# Antibody variants against a C2 domain-containing protein

Target, a eukaryotic C2 domain-containing protein, possibly a single domain of it: MSHSHGHKGTLKVIVVRGKKLKDEDAIGKSDPYVELWIKKDYKQRTTTKKGTVNPEWNETFTFNVDGDHHLYLKVLDDDVVSDDKIGEAKVDLKQVYDSHYLSTDVKLPALLGLTNHGFIQLVLEFAAH

Starting antibody Fv: VH: QVQLQESGPGLVKPSETLSLTCTVSGYSISSGDFWNWIRQPFGKGLEWMGYILGNGNTGFNPSLKNRVTISRDTSKNQFSLKLSSVTAADTAVYYCARLHDFGEMDYWGQGTTVTVSS VL: DIQMTQSPSSLSASVGDRVTITCRASQDVDDFLNWYQQKPGKAPKLLIYYADDLQSGVPSRFSGSGSGTDYTFTISSLQPEDIATYFCQQTFQLPPTFGGGTKLEIK

Predicted complex (target, then binder):
Amino acid sequence: MSHSHGHKGTLKVIVVRGKKLKDEDAIGKSDPYVELWIKKDYKQRTTTKKGTVNPEWNETFTFNVDGDHHLYLKVLDDDVVSDDKIGEAKVDLKQVYDSHYLSTDVKLPALLGLTNHGFIQLVLEFAAH
Amino acid sequence: QVQLQESGPGLVKPSETLSLTCTVSGYSISSGDFWNWIRQPFGKGLEWMGYILGNGNTGFNPSLKNRVTISRDTSKNQFSLKLSSVTAADTAVYYCARLHDFGEMDYWGQGTTVTVSS
Amino acid sequence: DIQMTQSPSSLSASVGDRVTITCRASQDVDDFLNWYQQKPGKAPKLLIYYADDLQSGVPSRFSGSGSGTDYTFTISSLQPEDIATYFCQQTFQLPPTFGGGTKLEIK
């Protein structure tokens, strides 16, 4: 008989910083922010950091989790007309469920091999309920 | 809610140019998504042909040897495919599709069959 | 180009069976790996994206797993309406490429 339940509790996510989110020639022209979610109908976002490809946020977000396996990120460049996507990633929550703590640099691979790479540093904490 | 629909001639003569248009409704092609053409010969696999972004930037499958042009008309919310110098090997069902945030092609047109007459 | 080797090329199973299809990439695709269902005369339908994320509206009997170069698609309990051809696809690098397909039939 298989077990049908997963981890239940509160996931705290600290979006610490980003690094090399665009080419070095884009310094001063990027205004990045991070969108993050467990389920698509409840997304949260950081503030926008103007004029940098190496933003420092140190912003904390809380999600309820109930058997969820991943945290999703989308990194965007805040534009007057429309926001441009810098990159996206997902974070496996197994380790933070097991250890209750995870500090990690999450790589942003380029979609279709188009150049944009770098990382978002996260700290995750899990409190079981 | 988002719908894509292919249109264009179903018969093309050898050596001529195949021309198709994808009309998008319920979503702007000027967004940050990739707008793609994919084809499938009968009973065979899927072959990606190229993309266009809302800003006009394009990329093409090298296997098509520079025969592909993709363009857009943002006022009509359309993007189009031209494939030059066609042969019988270009007979296929042609699809347009959106590639979204995590590399997924989540919306496809219904497909249109193009036959290159011998 | 990243080659996607999909196996098996065809598969016959009974209603209620667990079905597994594999996809191997010629290099790491960093979880940019999708699974599609295609019924005759129809466009592909996205089922699984980003290796293991279930597309909205897709039944939970469909799942994906794997990482790096090796990915697996599973139907936990096969239903009659699951008769189709299934394709994997990588979108990590240009050109995005598809697996050769797996034709699934019901015994």

The site spanned target strands and a neighboring loop. On the strands, heavy F102 lay against target Y72, E88 and A89, while heavy D101 and light D52 formed salt bridges with target K74 and K90, respectively. In the loop, target L111, L112 and L114 met hydrophobic antibody side chains, and target L112 and G113 made backbone hydrogen bonds with CDR-L3.

Numbering is sequential along each chain. All structures and binding changes were computed, not measured.

## Heavy S30T

Heavy S30T was predicted to be tolerated, without clear gain, so the starting design remained the current lead. This CDR-H1 serine had no stable target contact, and threonine only grazed target V81 and S82.

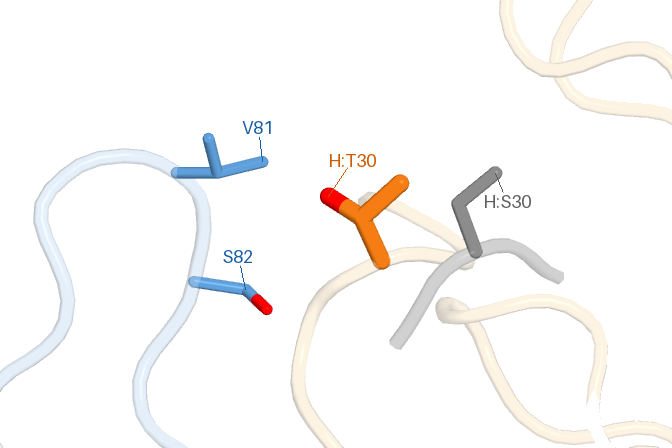
Heavy S30T near target V81 and S82, with the old side chain gray, the new one orange and target residues blue. Here and below, any dashes link polar atoms that lie close in one sampled model; the text follows the consensus of the predictions, so the two can differ.

## Heavy G103L

With heavy G103L, computed binding went down, and the swap was dropped. Glycine in CDR-H3 had just brushed target L111, whereas the mutant could not be placed reliably. Leucine may have crowded the interface or strained a backbone shape suited to glycine.

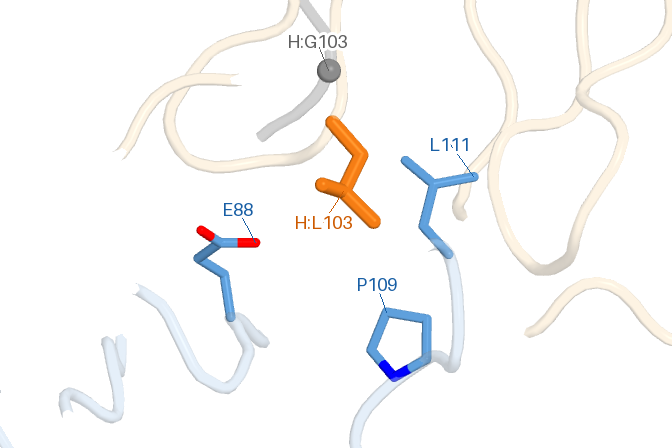
Heavy G103L with target E88, P109 and L111.

## Light F92H

Light F92H was predicted to improve binding and became the current lead. Histidine kept this CDR-L3 position's backbone hydrogen bonds with target L112 and G113. It also rested against target A110 and hydrogen-bonded to its backbone, a likely source of the gain, since phenylalanine's ring lacks a polar group.

Elsewhere, heavy Y51 gained contact with target L112 and light F32 with target A110, while light L94 lost its backbone bond to target L112.

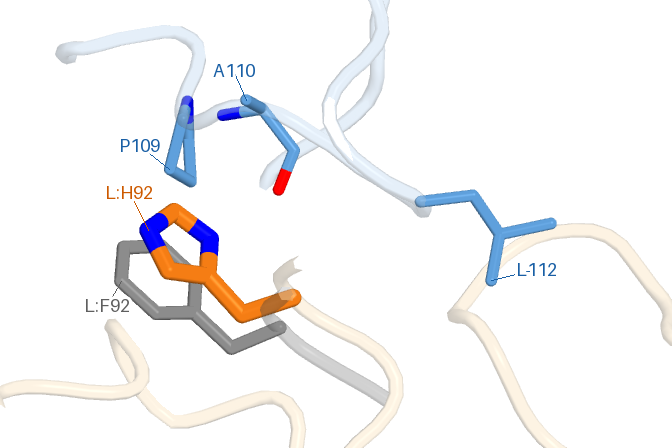
Light F92H with target P109, A110 and L112.

## Heavy G103L with light H92

On the new lead, heavy G103L was computed to be strongly unfavorable and was discarded. Glycine's faint contact with target L111 again gave way to an uncertain binding arrangement, consistent with too little room for leucine.

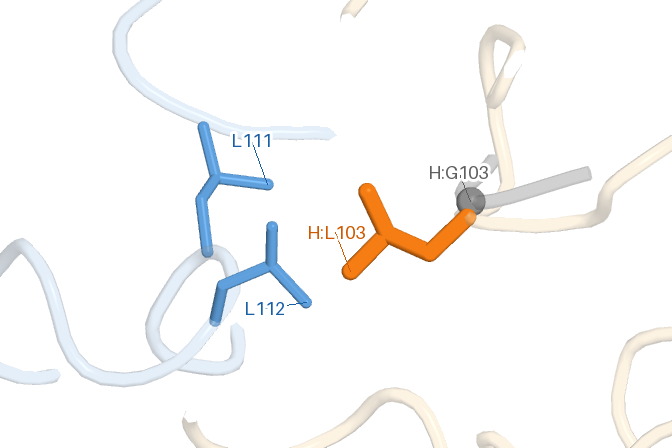
Heavy G103L beside target L111 and L112.

## Light D53V and Q93W

The mutant combining light D53V and Q93W was a poorer predicted binder and was not kept. In CDR-L2, aspartate had hydrogen-bonded to target Y72 and formed a salt bridge with target K90; valine retained only the packing against that lysine. At light 93, both residues merely skimmed target L112 and G113.

Heavy D101 also lost a backbone hydrogen bond to target K85, and light F32 its contact with target A110. The missing polar bonds plausibly mattered, but neither swap was tested alone.

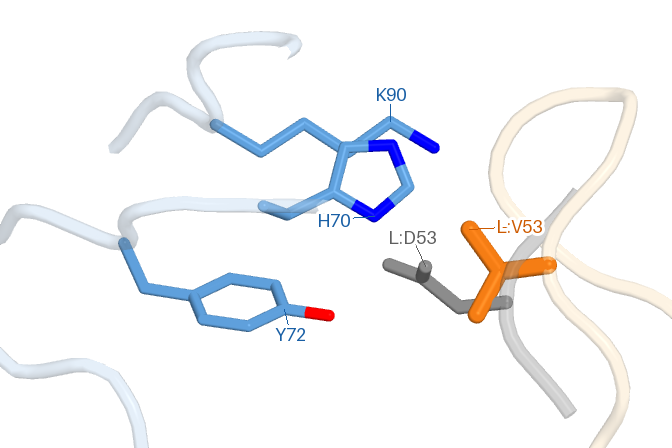
Light D53V with target H70, Y72 and K90.

## Heavy F102L and light H92R

Together, heavy F102L and light H92R were predicted to impair binding, leaving the lead unchanged. The smaller leucine still met target Y72 and E88 but no longer reached W37 or A89. Arginine preserved histidine's hydrogen bonds while shifting its packing from target A110 to P109.

New contacts elsewhere, including heavy F34 against target L111, evidently did not compensate. Either swap could have caused the decline.

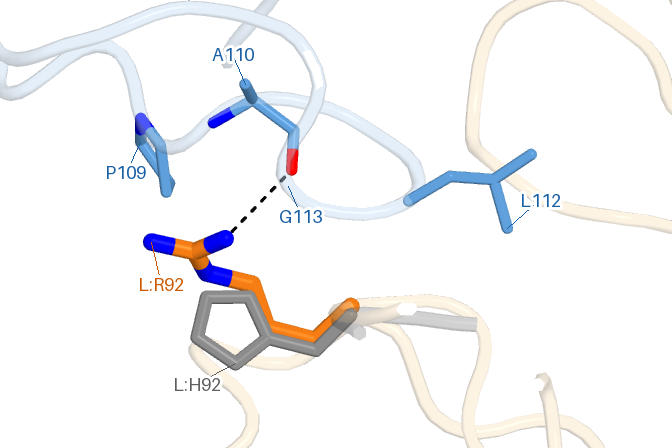
Light H92R with target P109, A110, L112 and G113.

## Light T91D

Computed binding fell sharply with light T91D, which was rejected. Threonine had shared a backbone hydrogen bond with target L112, but the mutant gave no dependable model of the complex. Burying a charge beside the target's leucines was probably costly.

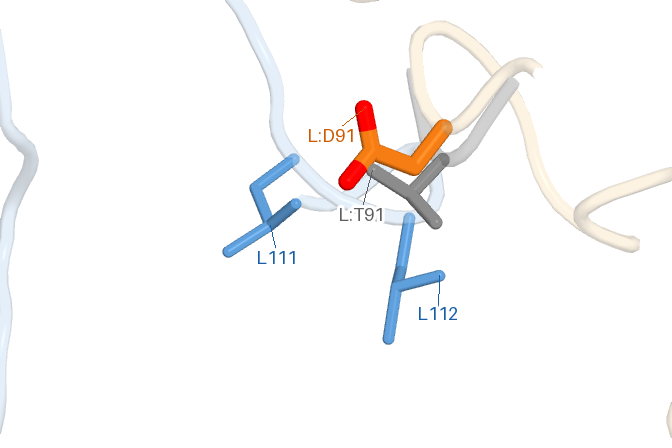
Light T91D, laid onto the earlier design's pose, with target L111 and L112.

## Light Y50K

Light Y50K was predicted to be advantageous and joined light H92 in the current lead. This CDR-L2 position kept its backbone hydrogen bond to target K90. Tyrosine's packing against that residue was lost, although lysine packed there in later models. The contacts did not explain the gain; attraction to nearby target E88 was one possibility.

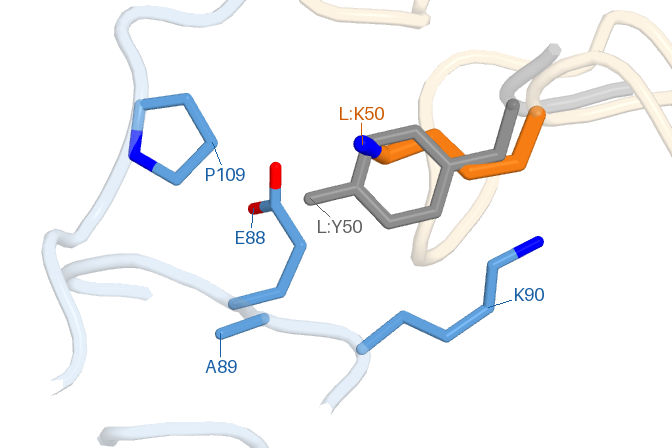
Light Y50K with target E88, A89, K90 and P109.

## Heavy L53T and N57R

Computed binding went up with heavy L53T and N57R, and both were carried forward. Neither original CDR-H2 residue had engaged the target consistently. Threonine did not either, and arginine only brushed target L114, so the cause and each swap's share remained unclear.

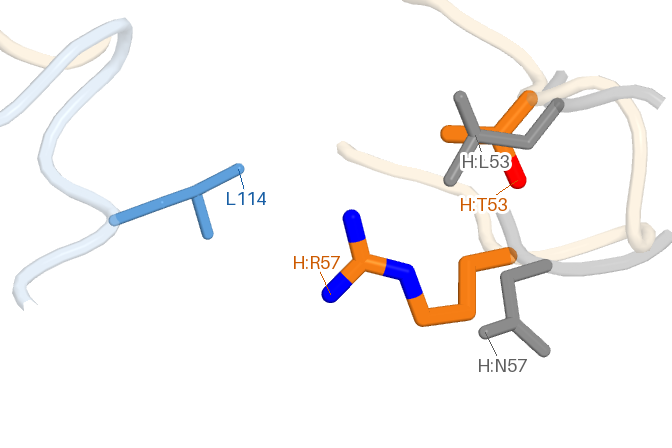
Heavy N57R and L53T with target L114.

## Light H92F

The reversion light H92F was predicted to be severely damaging, so histidine stayed. Phenylalanine could not supply the side-chain hydrogen bond to target A110, and the mutant had no reliable placement. The starting design had been modelled in place with this same residue, suggesting that the intervening swaps influenced its effect.

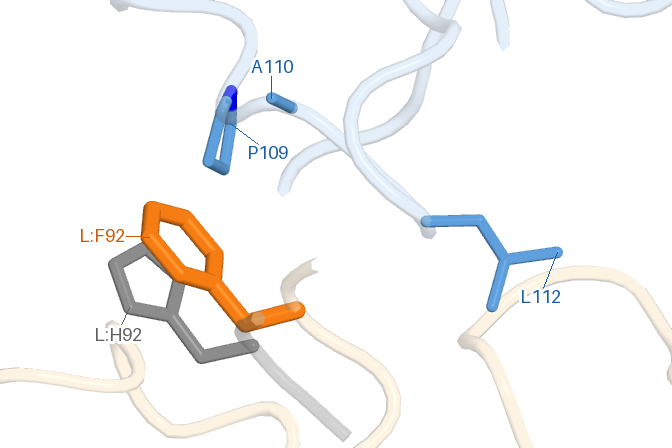
Light H92F with target P109, A110 and L112.

## Heavy G59E

Heavy G59E left computed binding essentially unchanged and was not adopted. Neither glycine nor glutamate made lasting contact with the target from this CDR-H2 position.

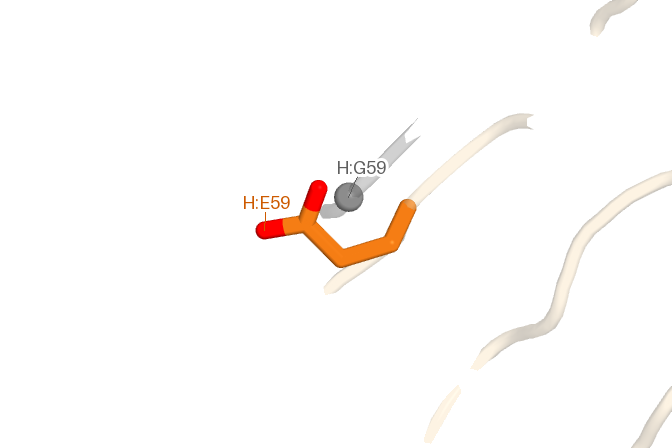
Heavy G59E, with no target residue close enough to draw.

## Heavy G103L with light K50 and H92, heavy T53 and R57

In this background, heavy G103L gave a far poorer predicted binder and was set aside. As before, glycine scarcely met target L111 and the mutant's position was unresolved. A residue with little contact can apparently still need to be small.

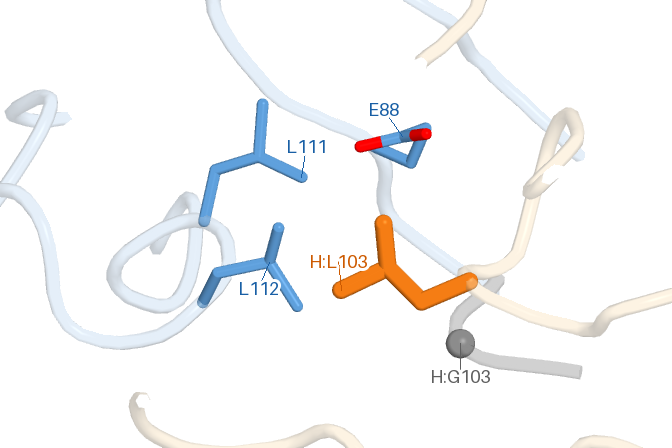
Heavy G103L with target E88, L111 and L112.

## Light T91S

Light T91S was computed to be highly unfavorable, and threonine was retained. The backbone bond to target L112 survived, but heavy Y51, L99 and F102 lost their packing against target L112, L111 and W37, respectively. Threonine's branched shape, absent from both serine and aspartate, may have braced the neighboring heavy-chain loops.

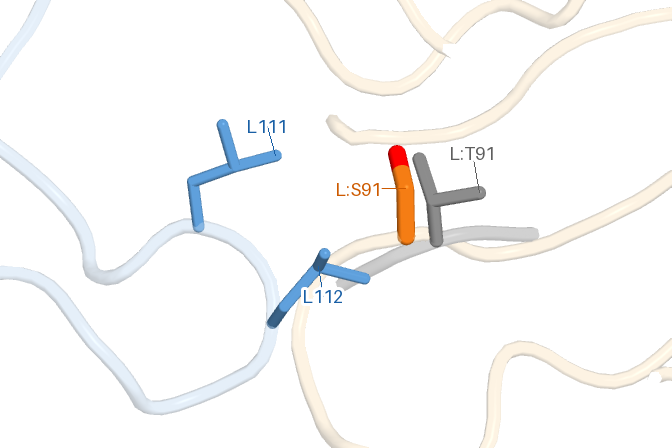
Light T91S beside target L111 and L112.

## Light K50E

Light K50E lowered computed binding and was dropped. Glutamate kept the backbone hydrogen bond to target K90 and replaced lysine's packing there with a salt bridge. Repulsion from target E88 or the acidic light D52 and D53 may have outweighed that bridge, which would also fit lysine's advantage over neutral tyrosine.

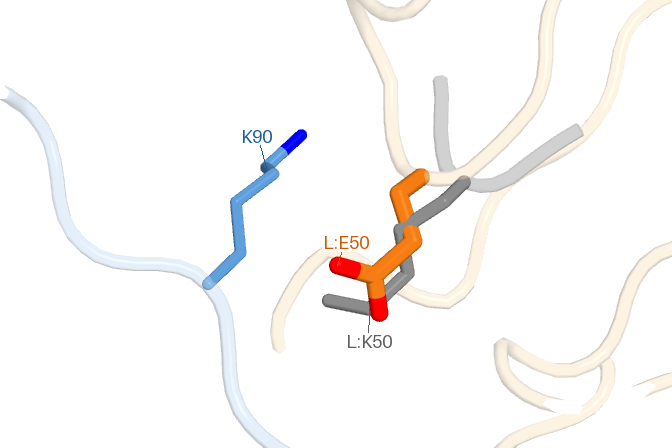
Light K50E beside target K90.

## Light H92V

Light H92V was predicted to impair binding greatly, and the current lead stood. Valine maintained the backbone bonds with target L112 and G113 but lost both the packing and the hydrogen bond at target A110. Light F32 also lost that neighbor, further suggesting that engaging target A110 mattered.

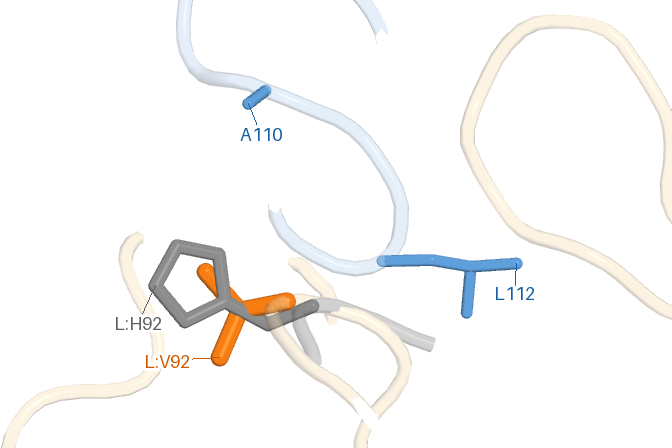
Light H92V with target A110 and L112.

## The resulting design

The best design carried heavy L53T and N57R with light Y50K and F92H. It was a far better predicted binder than the start, and its interface was modelled with moderate confidence.

Final Fv: VH: QVQLQESGPGLVKPSETLSLTCTVSGYSISSGDFWNWIRQPFGKGLEWMGYITGNGRTGFNPSLKNRVTISRDTSKNQFSLKLSSVTAADTAVYYCARLHDFGEMDYWGQGTTVTVSS VL: DIQMTQSPSSLSASVGDRVTITCRASQDVDDFLNWYQQKPGKAPKLLIYKADDLQSGVPSRFSGSGSGTDYTFTISSLQPEDIATYFCQQTHQLPPTFGGGTKLEIK

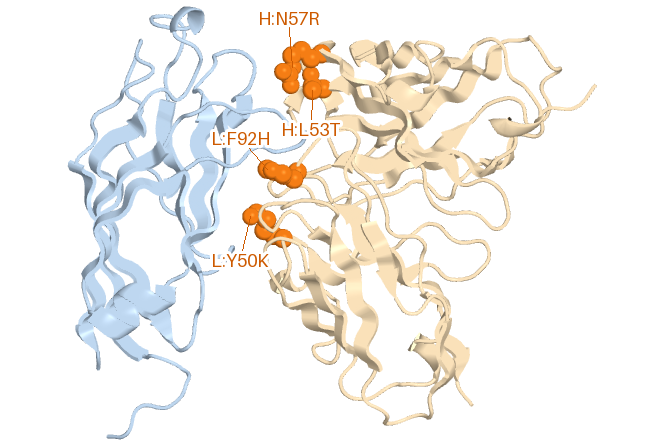
The whole final complex, with the target pale blue, the binder pale orange and side chains that differ from the start as orange spheres.

## What the predictions favored

At the target's leucine-rich loop, the predictions favored a hydrophobic surface of heavy F34, Y51 and L99 and light F32, L94 and P96, together with backbone pairing from CDR-L3. Light 91 did best as threonine, and light 92 as histidine, which both packed against and hydrogen-bonded to target A110.

On the strands, the favored design kept aromatic heavy F102 against target W37 and Y72, acidic heavy D101 opposite target K74, and acidic light D52 and D53 opposite target K90. Lysine was preferred at light 50, and heavy T53 and R57 were supported only as a pair.

The predictions argued against leucine in place of heavy G103, serine or aspartate at light 91, phenylalanine or valine at light 92, and glutamate at light 50. Replacing heavy F102 or light D53 also looked risky, though that evidence came only from double swaps.